The site on dihydrofolate reductase considered here posed a problem of mixed chemistry. Nonpolar side chains lay among charged ones and beside a glycine-rich loop, where much of the available surface was polar backbone. A binder had to cover the hydrophobic groups without leaving their polar neighbours stripped of water and unpaired. All structures and binding effects described here were predicted by a model, and none was observed in an experiment.

The target sequence was: MTWVGLIWAEARGGVIGAEGGMPWNVPEDLAHFKEKTFGAPVIMGRKTWDSLPARFRPLPGRDNIVVTRQQDWSAEGATRAATVTDAVRGHDRVWIIGGAEIFRLVITDADRLEVTELDLDVSGDAYAPDTTGWRLVDESEWATSRTGIRYRFLGYER

The starting design, a 65-residue minibinder, was: ESEFLKELREILEDPKFPFPIWLRYLYAWFSQYVEENAKDEKEAKELEKEFLDIVDEEFKKWLKR

Predicted complex (target, then binder):
């Protein structure tokens, strides 16, 4: 049985992206992401992989698994999987890192949500999945980023 | 300034770079660079400060576009 975590950061209203990016810079969240995901495979949608400059793919120190229905898709540094079910096979622990569509597909079967909450109003076109039914089990104090954005880390389980 | 940080500036200044979608991945590569190249914890912290300053500077430029 594979442990599946989802990890994302969101602004007010559940905004997780705008025009293919995250419209904020919160270095503390970058370090948090690394700390949580290091040593376990990361699973992402093909659009997320394709949006990475080649210089910065794959994420180092982790297996990079790209979910796509394109049977002939391949890329150096990534393992293709046809479904999330296939992607998790053979692993003890995995992290789903995006995008929004992949989060929505897998949240009903996940074990943990690791959410960075940002006290920030921004417009966006990608949104966090519905977390109804999840229980908040970890909550950090609010802090202020070196960039001025207030943030906290939330852990959900069910 | 290290070769990694010079390359970072060039990439971030590229107007086609999809800022800021990449910061998590960029930080991960920077962290590996530090593990492989910093002599001690003091140098690692100095490199991290330089990295974060560069990213913040370039993000502010991106916001003005």

Its second helix supplied most of the interface, running from the target loop at G20 to target P60. The first helix lay against target R55 and F56, and the third against target P23, W24, N25, P27 and R146. A script chose the replacements, and each variant was built from and compared with the baseline, the best design up to that point.

## Variant 1: L52I

Computed binding went down with L52I, in the binder's third helix. Isoleucine still touched target P27 and R146, but the backbone hydrogen bond to R146 disappeared. Branching close to the main chain may have suited this helical position less well. The starting design remained the baseline.

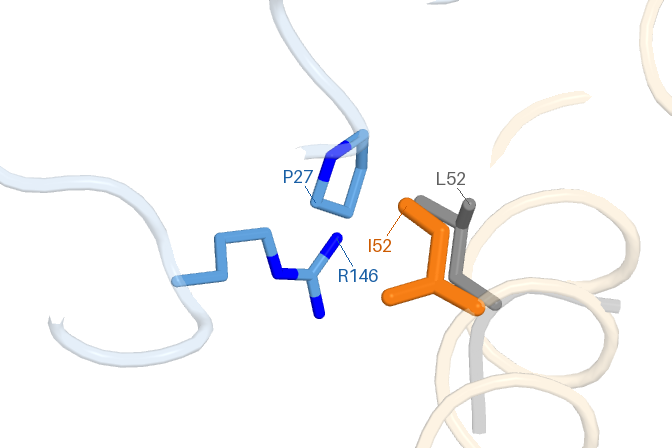
L52I beside target P27 and R146, with the old side chain gray, the new one orange and target residues blue. Throughout, dashed lines are the polar contacts of just the one model drawn; the text counts only contacts that most of the models share.

## Variant 2: R24E and F59Q

Pairing R24E in the second helix with F59Q in the third gave a large predicted loss, and the binder could no longer be placed reliably. Arginine had formed a salt bridge with target D29, while phenylalanine had covered target P23, W24 and N25. Charge repulsion and lost aromatic packing were both plausible causes, which this variant could not separate.

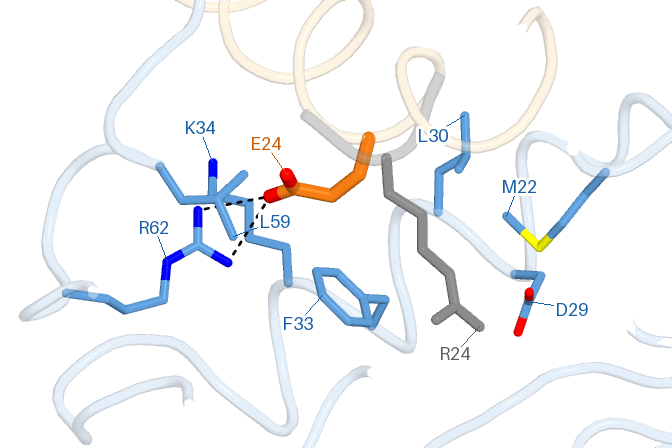
R24E among target residues including M22, D29, L30 and F33.

## Variant 3: F17A, P18E, A28V and W29H

The loop replacements F17A and P18E, with A28V and W29H in the second helix, were predicted to stabilize the complex. Valine added target F33 and K34 to alanine's contacts with L59 and P60. Histidine, which like tryptophan has a ring NH, preserved hydrogen bonding to the target backbone at F56 and P58. Binder residue 17 let go of target P53, and residue 18 stayed peripheral. No single replacement could be credited, and all four entered the baseline.

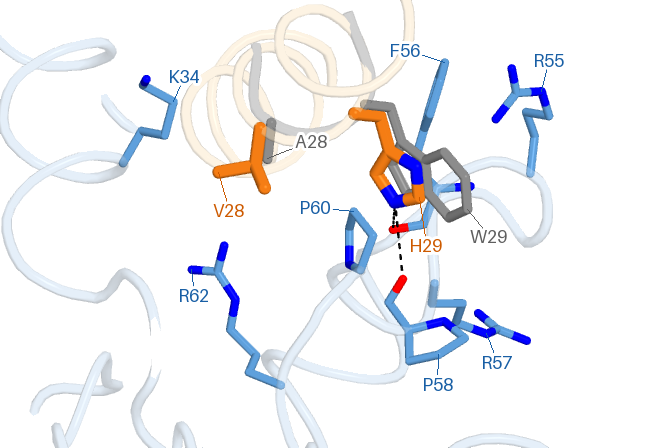
W29H and A28V near target K34, F56, P58 and P60.

## Variant 4: Q32V

Q32V, in the second helix, left computed binding about the same and was not kept. Both side chains rested on target P60, suggesting that this contact did not require glutamine's amide.

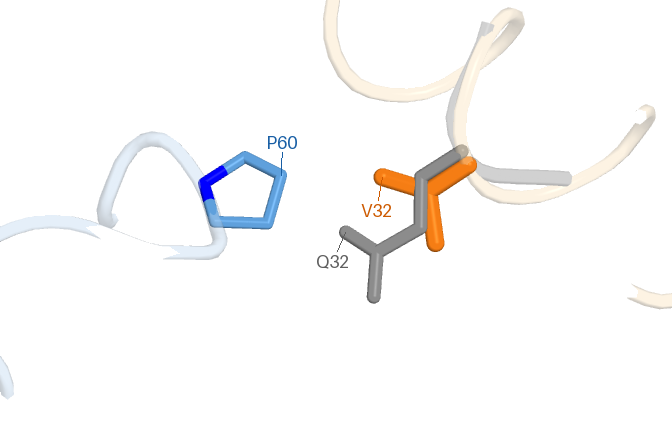
Q32V next to target P60.

## Variant 5: V28A

The reversal V28A produced no appreciable predicted change, so valine stayed. Alanine retained target P60 but gave up F33, K34 and L59. Those contacts apparently mattered little, which pointed to the other replacements as the source of the predicted gain in variant 3.

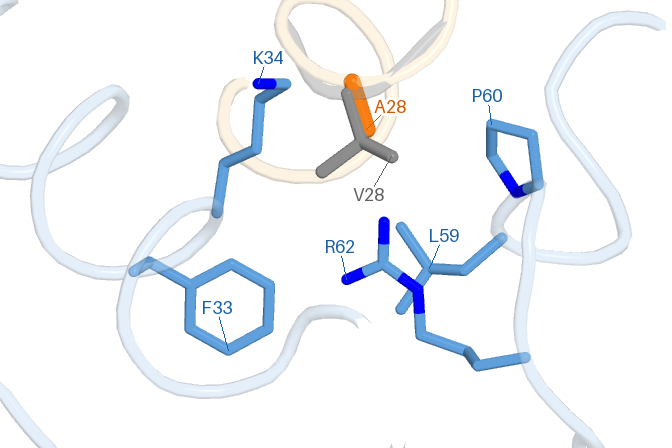
V28A with target F33, K34, L59, P60 and R62.

## Variant 6: E18P, I21N, L23P and L52I

Together, E18P, I21N, L23P and L52I were predicted to destabilize the complex. In the second helix, asparagine only grazed target G20, G21 and S51, where isoleucine had packed, and proline at 23 kept target L30 but lost N25. The salt bridge from binder D53 to target R146 also vanished. Looser packing may have contributed, although L52I had already been unfavorable alone.

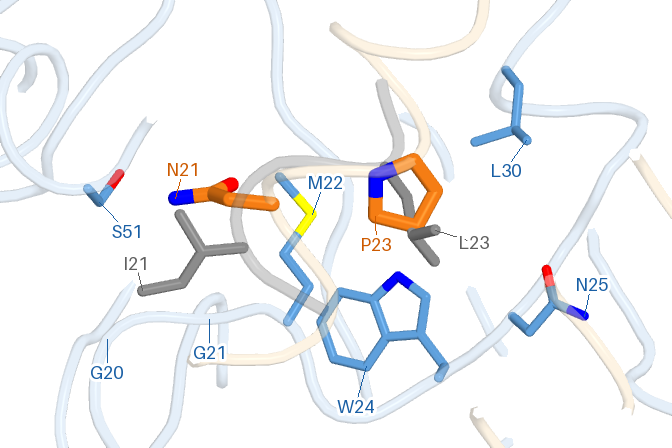
I21N and L23P near target G20, G21, N25, L30 and S51.

## Variant 7: E7R, Y27F, S31E and D56N

Computed binding fell sharply with E7R, Y27F, S31E and D56N, spread over all three helices. No dependable bound arrangement emerged, so new contacts could not be assigned. Binder E7 had paired with target R55, making repulsion after the charge reversal one possibility. Binder Y27 and S31 had both met target K34, and their replacement might also have mattered.

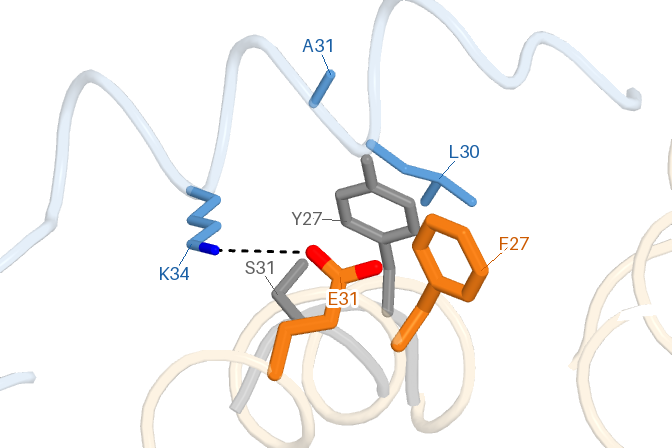
Y27F and S31E alongside target L30, A31 and K34.

## Variant 8: P20E

P20E, at the start of the second helix, brought a predicted gain and was carried forward. Proline had simply rested against target M22. Glutamate added a main-chain hydrogen bond with M22 and both packed against and hydrogen-bonded to target W24, while binder I21 gained a main-chain bond with target G20. Removing proline frees a backbone NH and relaxes local geometry, which probably helped the helix pair with this loop. That apparently outweighed placing a negative charge near target D29.

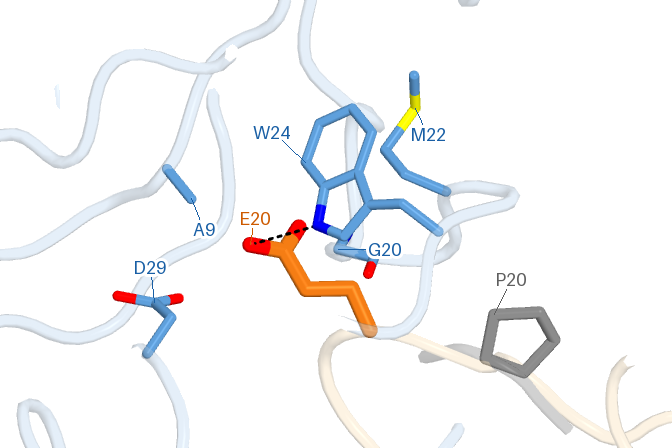
P20E among target A9, G20, M22, W24 and D29.

## Variant 9: F59L

On its own, F59L in the third helix was predicted to destabilize the complex severely. Phenylalanine had spanned target P23, W24 and N25, whereas leucine met M22 and W24. Both newly acquired main-chain bonds were lost as well. The broad aromatic face may have helped hold the target loop in register with the second helix.

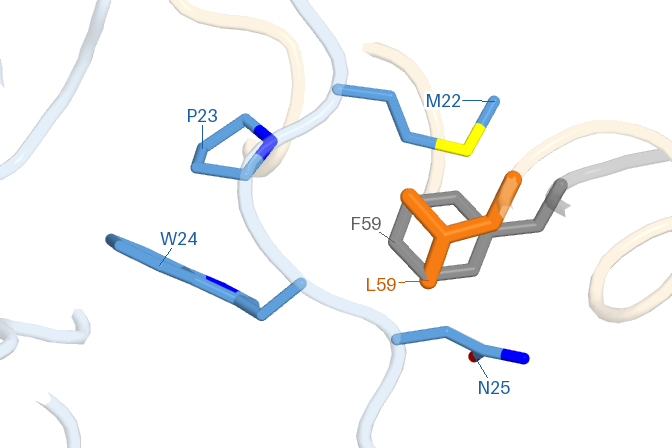
F59L against target M22, P23, W24 and N25.

## Variant 10: E18A, E20N, L23V and Y25F

A predicted loss followed E18A in the loop and E20N, L23V and Y25F in the second helix. Asparagine touched target M22 without glutamate's hydrogen bonds, and valine fell short of target N25. Phenylalanine kept tyrosine's contacts and added target M44, but any benefit seemed too small to offset the poorer fit along the glycine-rich loop.

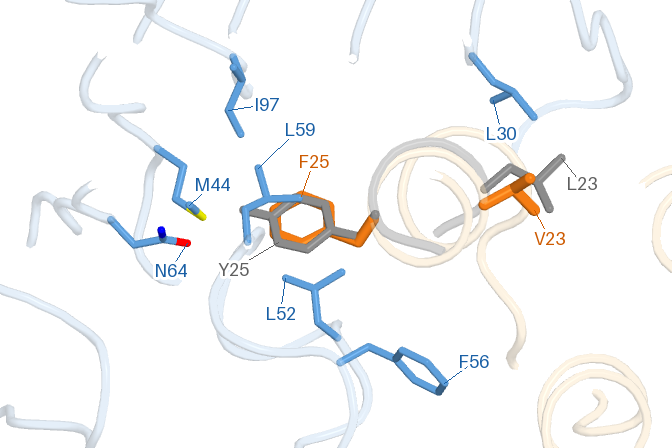
Y25F and L23V with target L30, M44, L52, L59 and I97.

## Variant 11: D53S

Computed binding dropped with the third-helix replacement D53S. Aspartate had formed a salt bridge with target R146, while the short, neutral serine found no lasting partner. This suggested a useful charge pair, although the main-chain bonds at binder positions 20 and 21 disappeared too.

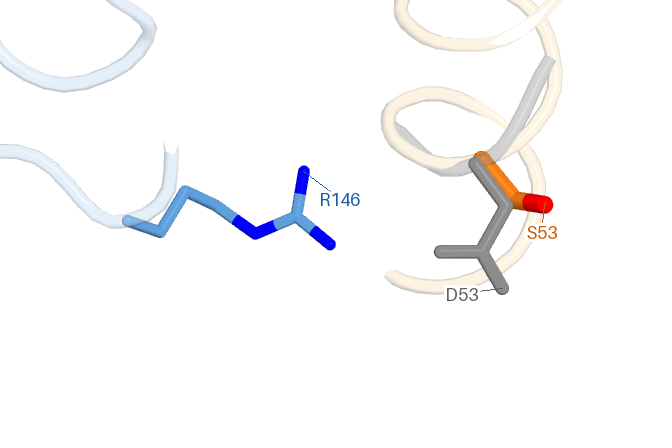
D53S opposite target R146.

## Variant 12: D14E and F59L

Combining the loop replacement D14E with F59L caused a large predicted loss. Neither acid at position 14 engaged the target steadily. Leucine retained only target P23, and the main-chain bonds to target G20 and M22 were again absent, consistent with the effect of F59L alone.

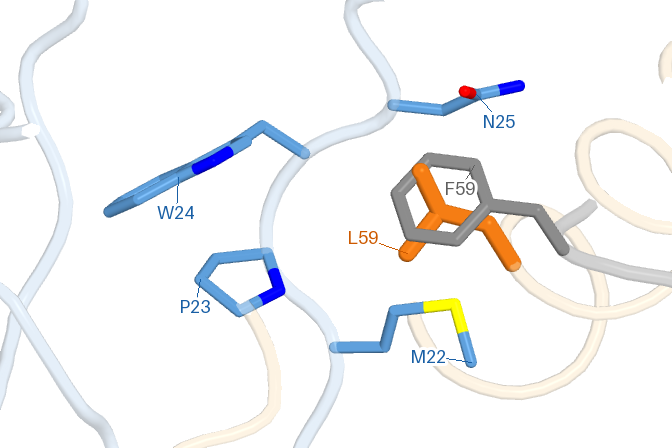
F59L beside the target segment from M22 to N25.

## Variant 13: L8I and Y25V

Computed binding went up with L8I in the first helix and Y25V in the second, and both joined the baseline. Isoleucine reached target F56, where leucine had made no steady contact. Valine gave up target I97, kept target L52 and L59, and also met F56. Closer nonpolar packing around that ring was a plausible explanation, though neither replacement was tested alone.

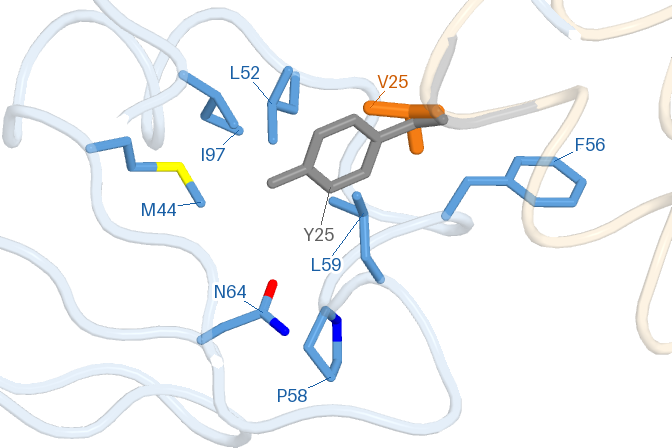
Y25V surrounded by target residues including L52, F56, L59 and I97.

## Variant 14: K16S and F59L

K16S and F59L were together predicted to destabilize the complex strongly. The loop serine merely brushed target G21 and S51. Leucine now held target W24 and N25 but missed P23, and both main-chain bonds were lost. In none of its three appearances had it covered the whole patch spanned by phenylalanine.

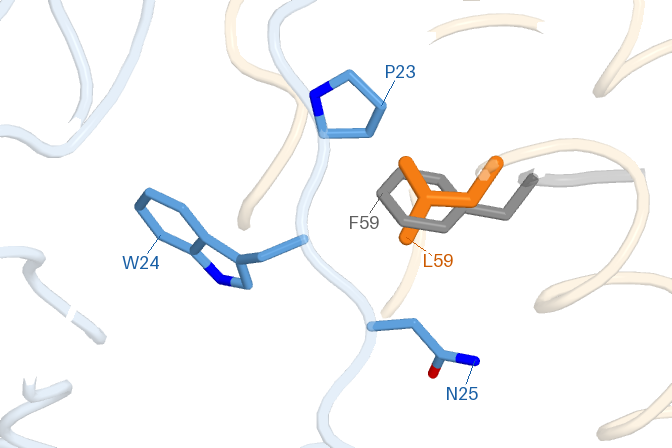
F59L with target P23, W24 and N25.

## Variant 15: E10D, L23M, V28S and L52F

The helical replacements E10D, L23M, V28S and L52F sent computed binding far down. Methionine lost target N25, and serine exchanged packing against target F33 and K34 for a hydrogen bond to R62. Phenylalanine retained target P27 and R146, while position 10 lost a marginal contact with target R55. Because alanine had been tolerated at 28, smaller size there was an unlikely explanation. Serine's polarity or the other replacements could have been responsible.

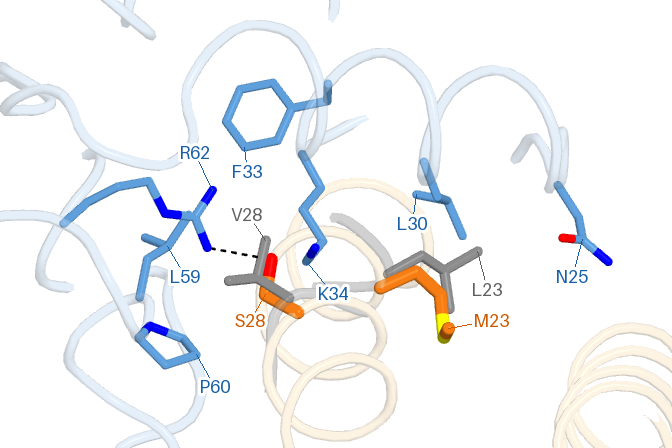
V28S and L23M near target N25, L30, F33, K34 and R62.

## Variant 16: E7F, E10S, L23M and L52R

A large predicted loss accompanied E7F, E10S, L23M and L52R, and the binder's position became uncertain. In the baseline, binder E7 had contacted target F56, binder L23 target N25 and L30, and binder L52 target P27 and R146. Arginine at 52 might have repelled R146, but no reliable contacts were available to check this.

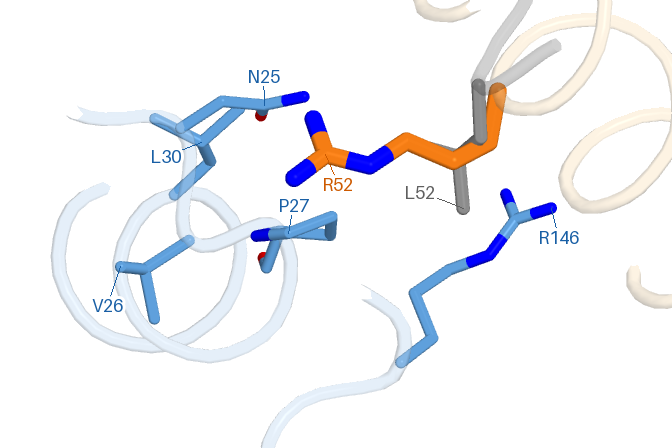
L52R near target P27 and R146, with the variant superimposed on the baseline's pose.

## Variant 17: Q32E and K49E

With Q32E in the second helix and K49E in the third, computed binding declined steeply. Position 32 still touched target P60, and binder E49 even gained a salt bridge with target R146. These local contacts did not explain the result. Elsewhere, the main-chain bonds to target G20 and M22 were lost.

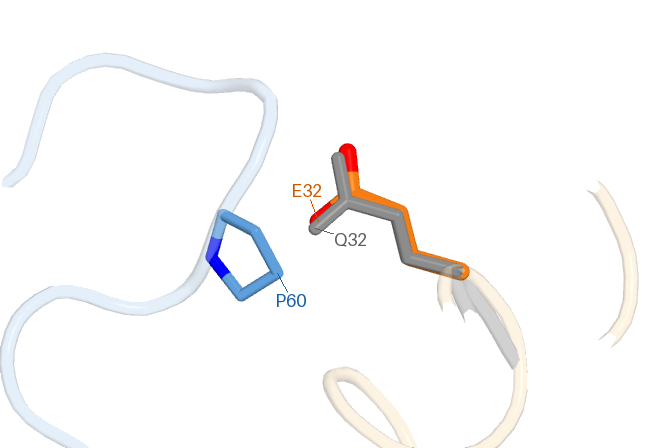
Q32E adjacent to target P60.

## Variant 18: I8L, E20P, V28A and H29S

The reversals I8L, E20P and V28A, combined with H29S, were predicted to destabilize the complex greatly. Leucine scarcely reached target F56, proline lost the bond to target M22, and alanine made only glancing contacts. Serine, probably too short, lacked histidine's hydrogen bonds to the target backbone at F56 and P58. The cost could not be divided among them, and the baseline stood.

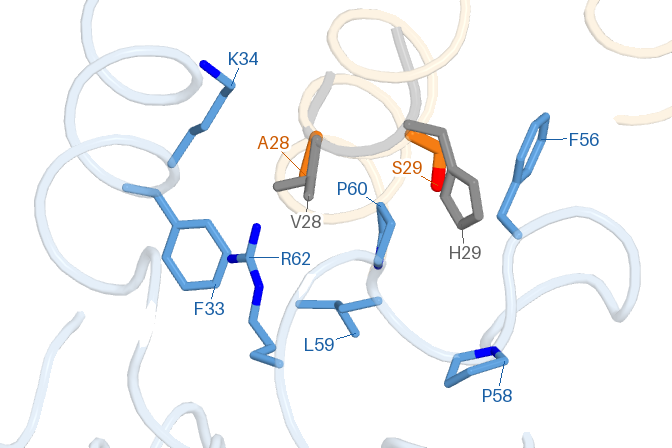
H29S and V28A among target F33, K34, F56, P58 and P60.

## The resulting design and the needs of the site

Variant 13 was the best design overall, with a confidently modelled interface and a large predicted gain over the start. It carried L8I, F17A, P18E, P20E, Y25V, A28V and W29H.

Its sequence was: ESEFLKEIREILEDPKAEFEIWLRVLYVHFSQYVEENAKDEKEAKELEKEFLDIVDEEFKKWLKR

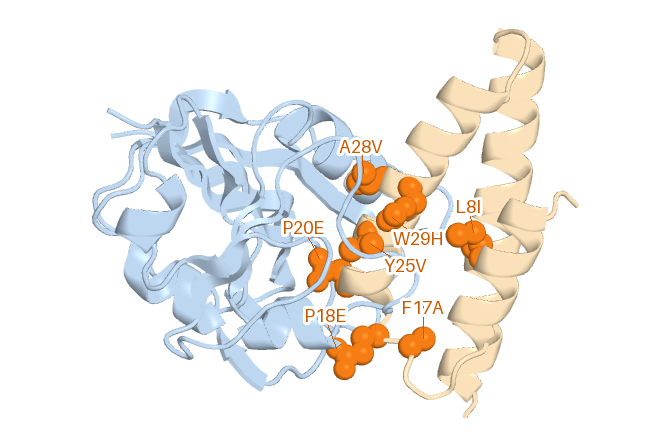
The final complex, with the target pale blue, the binder pale orange and side chains that differ from the start as orange spheres.

The predictions most clearly favored a close fit to the target loop from G20 to N25. Single replacements supported glutamate over proline at binder position 20 and phenylalanine over leucine at 59. Once the main-chain bond between binder I21 and target G20 had appeared, every unfavorable variant that could be placed lacked it, although this did not establish cause. Beside target R146, single replacements also supported leucine over isoleucine at binder position 52 and aspartate over serine at 53.

With less certainty, since the evidence came from combined replacements, the predictions favored aliphatic side chains at binder positions 8 and 25 around target F56, nonpolar packing at 21 and 23, a positive charge at 24 facing target D29, and a side chain at 29 able to reach and hydrogen-bond to the target backbone. Binder position 28 accepted alanine or valine, and position 32 glutamine or valine. The predictions argued against removing the aromatic ring at 59, breaking the charge pairs with target D29 and R146, or accepting a new contact elsewhere at the expense of backbone pairing with the glycine-rich loop.